A minibinder against the Protein NO VEIN C-terminal domain-containing protein

The target is a Protein NO VEIN C-terminal domain-containing protein from Pinguiochrysidaceae, possibly just one domain of it: MGLGSGLDPRDKWKLGRWGEALVYEVLLARAAPGAKVRWMNAIEETRAPYDLLVETPEGNGRWRTTFIEVKTTAHPDKNVFEVSPAEYEFFQTGFQGGGSGNFHLYRVYANLAGAAGGVPRPRIVVVTDVARALELKAVKLCLAVMR

The starting design is a 94-residue minibinder: SEEEKTEYYNLRKIFKRPFQFVLDELKKEKKKKGDDDEELDEDIKEVEELKEKMMKIFEDGNGPITLRYDKKKKILEMPHEPNKDKKFKVKEKQ

Folding the sequences together gives this model.
Amino acid sequence: MGLGSGLDPRDKWKLGRWGEALVYEVLLARAAPGAKVRWMNAIEETRAPYDLLVETPEGNGRWRTTFIEVKTTAHPDKNVFEVSPAEYEFFQTGFQGGGSGNFHLYRVYANLAGAAGGVPRPRIVVVTDVARALELKAVKLCLAVMR
Amino acid sequence: SEEEKTEYYNLRKIFKRPFQFVLDELKKEKKKKGDDDEELDEDIKEVEELKEKMMKIFEDGNGPITLRYDKKKKILEMPHEPNKDKKFKVKEKQ
């Protein structure tokens, strides 16, 4: 048993891509009128510090942008995940300065292997205000010493 | 009704398309590596089985499944039980 390995028995079938596709479809179904949903990695993985974005018109030709990062796990309740330096820097930059964009985290629990009696039960936890979630202690930022 | 049809198709797409997307990617990889990759074949079979299991929920009259947002917990999830107010049997183009 590997402690904190991050290796998921299901990694070989591209679970992260599945999770991004799921969030994409959810966003399309729930988007406000006139909004546009873009999936940055639909054709190939990019180096963008986010996976999707939603552009919502505000009138006067302006657009509000919501940036979305997706973190998927095959484990039923693994609530710890890594954030890359680029993602962290983007989060800090994107919210500072009063810009028109914001940053959301979508945590996807795939639950495809039959948890709870064999019925697939995907679940998504949405963090729409990371700074506030940290203040309320609903989310913790942790540092790990890597070897 | 037209609204019920739209809701049904949206929910079906939400649950079906992610599996199909992954299958498409795996099949592209199989074309690159040739047909002798047993691990890749097992991956494709596994995803196909998961897709069928998920779609069977709709066919057995347990659909549509509603995604619900719990504002207090900031969670968007499938409920433990299907939406009992709307029960469909999924057949090819009714």

The site combines a helical face, where target W18, A21 and L22 lie among charged residues, with a loop around target P120 that leads into a strand. The binder starts with its first helix along the helical face, its second reaching the loop, and its third strand beside the target's strand. All structures and binding effects here are computed, and none has been measured. Each mutant is made from the running best, initially the starting design, and compared with it.

L26Y puts tyrosine in the binder's first helix, where leucine only grazes target K14. The result is a large predicted loss. The mutant cannot be placed reliably on the target, so contacts offer no explanation, though the ring may be too bulky here.

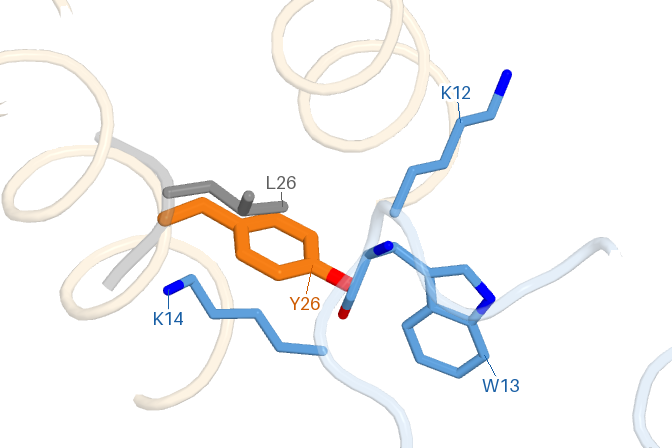
L26Y near target K12, W13 and K14, with the old side chain gray, the new one orange and target residues blue. Only one of the repeated predictions is pictured each time, with dashes for its possible hydrogen bonds; a bond that most other predictions lack is treated as absent in the text.

Further along that helix, E29F replaces a glutamate with no lasting target contact. Predicted binding is about the same, and the mutation is not kept. The new ring rests on target W13 and binder D43 gains a salt bridge to target R10, but the second helix loses contacts with target L112 and P120. These changes may cancel.

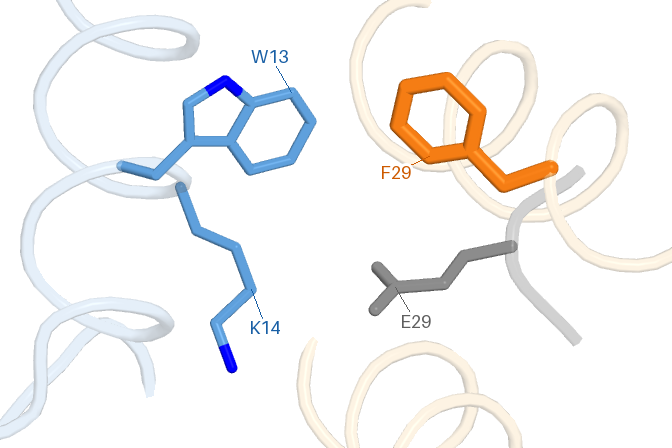
E29F beside target W13 and K14.

K74G removes the side chain of a third-strand lysine whose backbone hydrogen-bonds to that of target V126. The mutant outperforms the starting design in silico and becomes the running best. The glycine only brushes target V126, so contacts do not explain the gain. Its greater backbone freedom might help the strand settle.

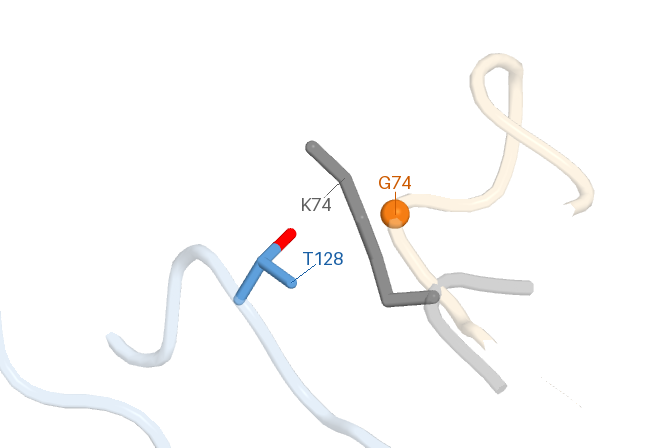
K74G near target T128.

In the first helix, F19L shrinks a phenylalanine that lies against target W18 and L112. This mutant underperforms badly in silico. Leucine still reaches target W18 but loses L112, and the binder shifts. The phenylalanine ring probably has the right shape to span both.

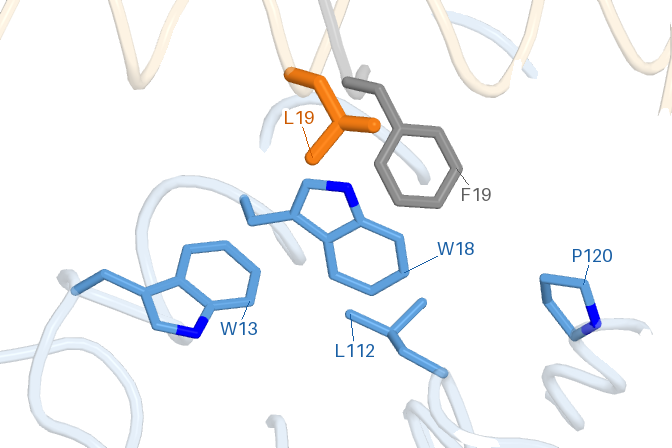
F19L with target W13, W18, L112 and P120.

D43L swaps a second-helix aspartate, which touches target K12 and W13, for leucine. A large predicted loss follows, with no dependable bound arrangement. An acidic group plausibly suits this lysine- and arginine-rich stretch of the target better than a hydrocarbon does.

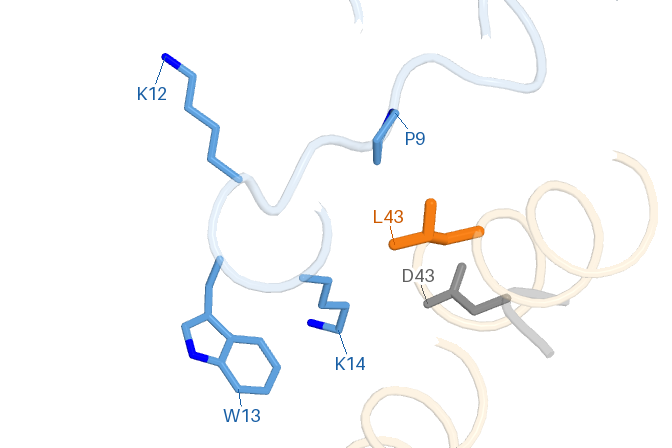
D43L near target P9, K12, W13 and K14.

The next mutant pairs E39V in the second helix with M78D in the third strand. In the running best, the glutamate skims target K12 and the methionine has no persistent partner. The pair underperforms in silico. Neither new residue engages the target steadily, and the binder moves, drawing its L76 away from target R30. A charge near a nonpolar surface may be costly, but either mutation could be responsible.

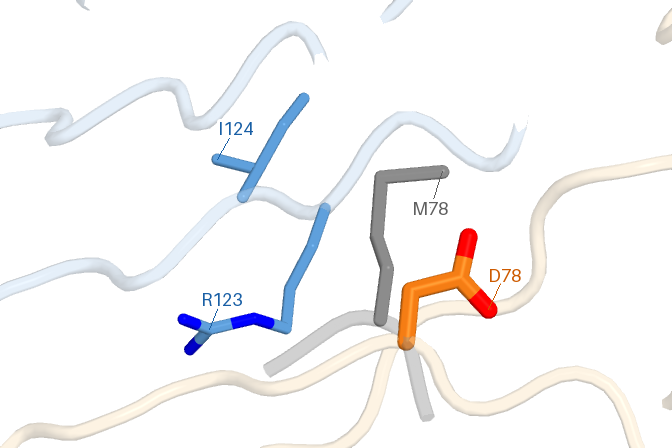
M78D near target R123 and I124.

M78F changes that same unengaged methionine to phenylalanine. It brings a predicted gain and joins K74G in the running best. The ring sits against target V26 and P122, suggesting that it covers a hydrophobic patch the flexible methionine did not hold.

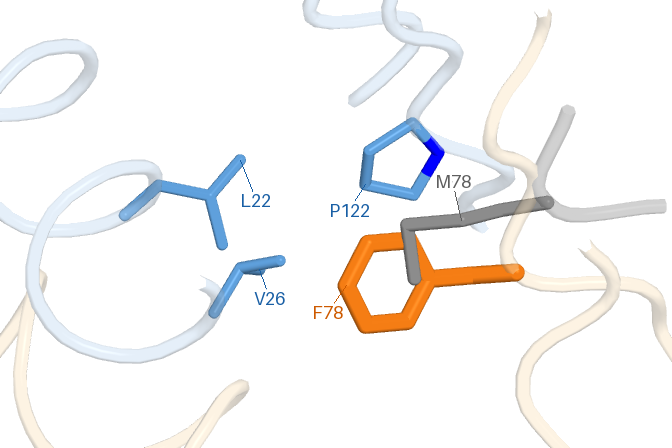
M78F with target L22, V26 and P122.

I57V trims a second-helix side chain, while H80F alters the loop after the third strand. Both old residues touch target V119. Together the mutations outperform the running best in silico, and both are carried forward. Binder V57 meets target P120, and F80 nestles against target V26, P122, R123 and I124. The binder also repositions, giving its E7 a salt bridge and its Y9 a hydrogen bond to target R30. Broader nonpolar packing is a likely reason, although neither mutation can be credited alone.

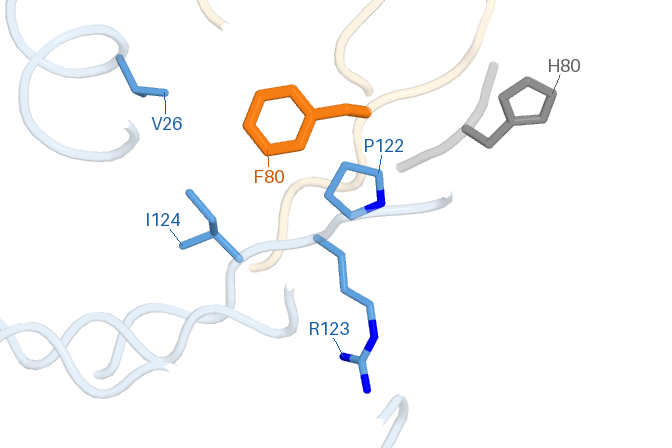
H80F with target V26, P122, R123 and I124.

I14V and F15W change neighbors in the first helix. The isoleucine touches target A29, and the phenylalanine lies among target W18, L22 and P122. The predicted loss is large. Tryptophan keeps the same partners, valine makes only glancing contact with target L22 and E25, and binder F80 loses target V26. Crowding by the larger ring, poorer packing by valine, or both could account for it.

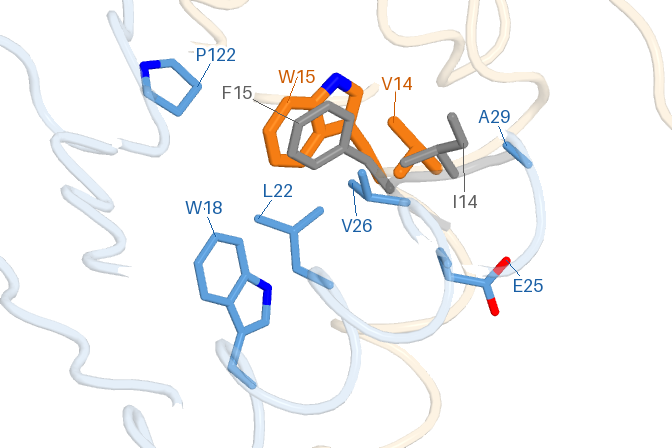
F15W and I14V with target W18, L22, E25, A29 and P122.

F19V comes with K93Y, changing the ring that spans target W18 and L112 along with a lysine near the binder's C terminus that has no regular target contact. In silico, the mutant underperforms by a wide margin. Its position on the target is uncertain. The F19L result makes the missing ring a reasonable suspect, but K93Y may contribute.

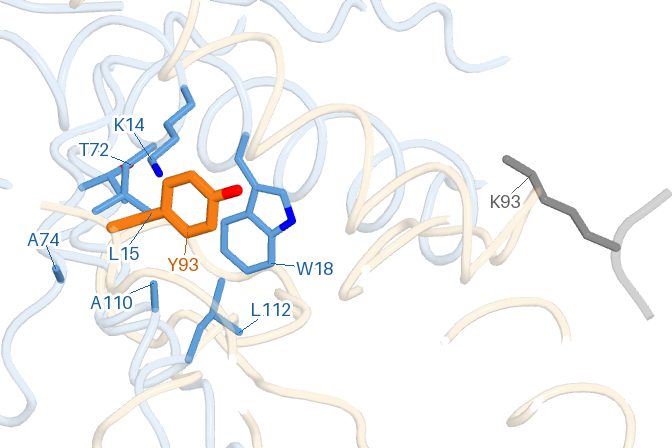
K93Y in an overlay with target residues including K14, W18 and L112.

F21I replaces a first-helix phenylalanine that contacts target R17, A21 and W39. This gives a predicted loss. Of those partners, isoleucine retains only W39, so the flat ring probably covers a surface that the shorter, branched side chain cannot.

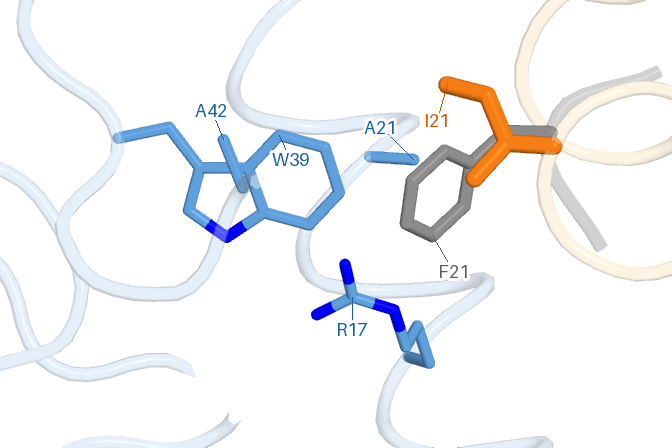
F21I with target R17, A21, W39 and A42.

F80L puts leucine in the binder loop where phenylalanine meets target V26, P122, R123 and I124. The two designs come out roughly level in silico, and phenylalanine stays. Leucine touches target L22, P122 and I124 and makes a backbone hydrogen bond with P122. This position appears to accept a sizable hydrophobic side chain with or without a ring.

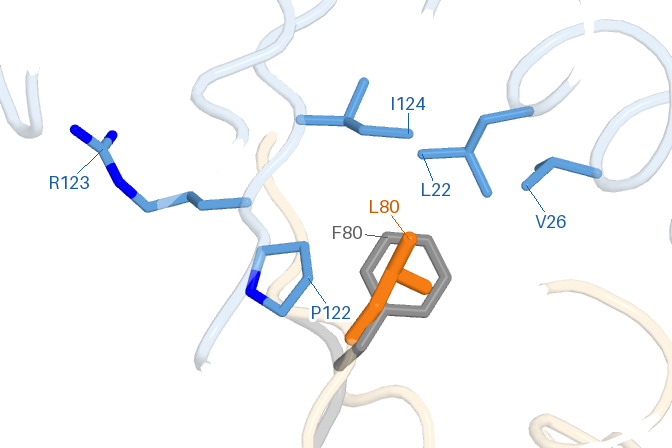
F80L with target L22, V26, P122, R123 and I124.

F15H introduces histidine where the binder's phenylalanine rests among target W18, L22 and P122. The mutant underperforms the running best in silico. Histidine holds no stable contact, and the binder shifts, losing the links from its E7 and Y9 to target R30. A smaller, more polar ring seems poorly suited to this nonpolar cluster.

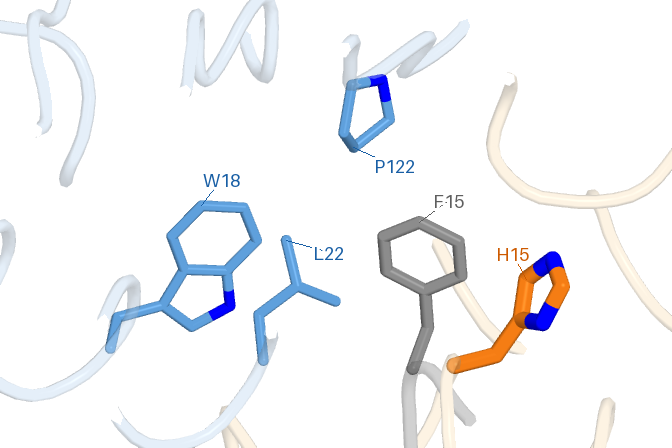
F15H with target W18, L22 and P122.

I14R and F78Y add a charge to the first helix and a hydroxyl to the third strand. The isoleucine touches target A29, while the phenylalanine contacts target V26, I124 and V126 and pairs with the backbone of I124. The outcome is a large predicted loss, and no trustworthy complex emerges. Both mutations bring polar groups to nonpolar surfaces, which may be the problem, but their effects cannot be separated.

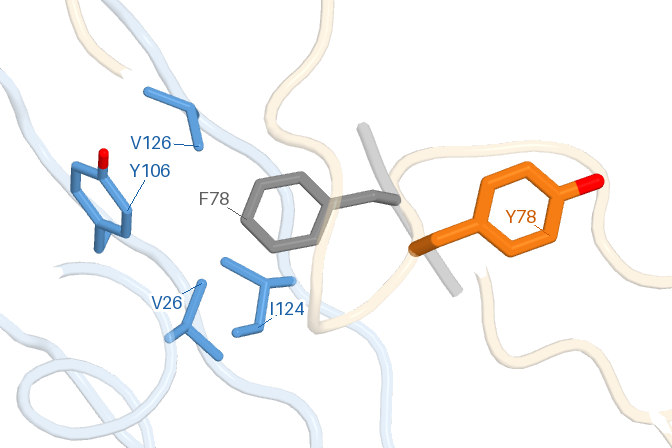
F78Y with target V26, Y106, I124 and V126.

E7Y replaces the first-strand glutamate that forms a salt bridge with target R30, and P79A replaces a third-strand proline lightly touching target P122 and R123. Predicted binding hardly changes, and neither is kept. Tyrosine finds no consistent partner, alanine grazes target P122, and binder P82 picks up target V119. The salt bridge seems dispensable, unless the other changes compensate.

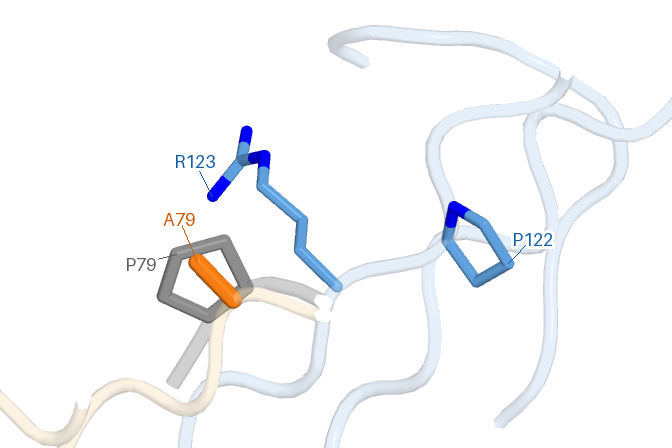
P79A beside target P122 and R123.

F15L exchanges the ring against target W18, L22 and P122 for an aliphatic side chain. A predicted loss results. Like histidine, leucine fails to maintain contact with the target, so hydrophobicity alone seems insufficient here, and size and shape probably matter too.

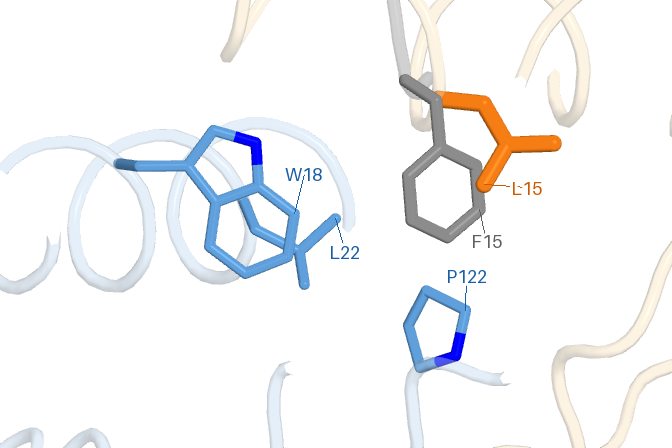
F15L with target W18, L22 and P122.

R17S removes the binder's first-helix arginine, which forms a salt bridge with target E25, while K73E reverses the charge of a loop residue touching target A138. The mutant underperforms severely in silico. Serine still touches target E25 without the salt bridge, glutamate contacts target L136, and binder E7 and Y9 lose their bonds to target R30. The missing charge pair with target E25 is a plausible cause, though it is not tested alone.

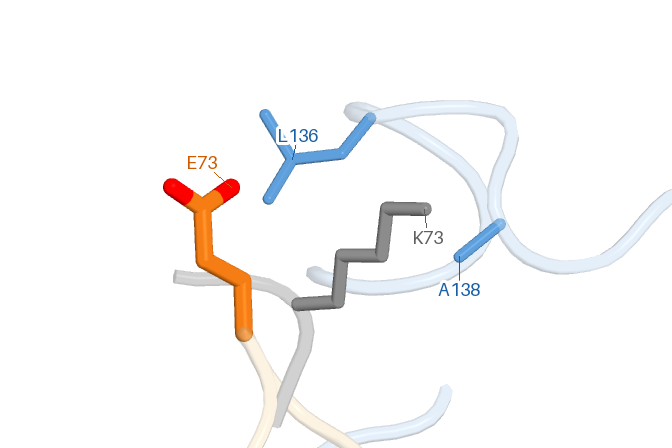
K73E near target L136 and A138.

F19W enlarges the first-helix ring that spans target W18 and L112. It underperforms in silico. Tryptophan keeps both partners and adds target W13, but binder E7 and Y9 lose contacts around target A29 and R30. The extra bulk may disturb how the rest of the binder sits.

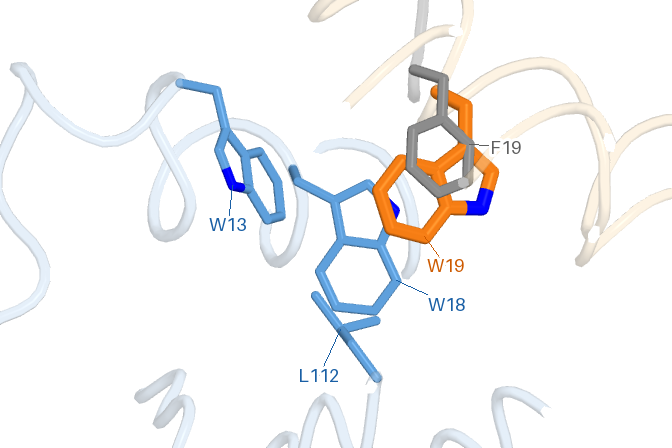
F19W with target W13, W18 and L112.

The overall best carries I57V, K74G, M78F and H80F. It far outperforms the starting design in silico and has a confidently predicted interface. Its sequence is: SEEEKTEYYNLRKIFKRPFQFVLDELKKEKKKKGDDDEELDEDIKEVEELKEKMMKVFEDGNGPITLRYDKKKGILEFPFEPNKDKKFKVKEKQ

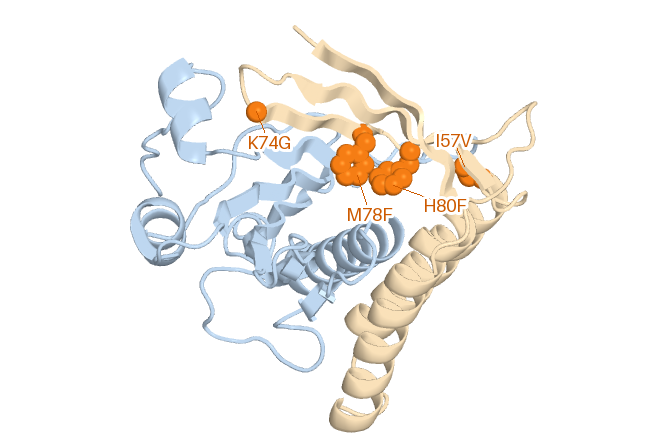
The whole final complex, with the target pale blue, the binder pale orange and side chains that differ from the start as orange spheres.

Against this target, the predictions favor closely fitted phenylalanines on the binder's first helix: F15 against target W18, L22 and P122, F19 against target W18 and L112, and F21 against target R17, A21 and W39. They also favor hydrophobic cover around target V26, P122 and I124, with phenylalanine at binder position 78 and phenylalanine or leucine at 80. Glycine is preferred to lysine at binder position 74, and in the final model the backbones of binder G74, L76 and F78 pair with target T128, V126 and I124, respectively.

Around this core, the favored design keeps complementary charges: binder R17 with target E25, binder E25 with target R17, and binder D43 and E46 with target R10. The link from binder E7 to target R30 appears less important.

Within the binder, the predictions argue against smaller side chains at 15, 19 and 21, tryptophan at 19, tyrosine at 26 and leucine at 43. Tryptophan at 15, polar groups at 78 and replacements of I14 or R17 also look unfavorable, though that evidence comes only from paired mutations.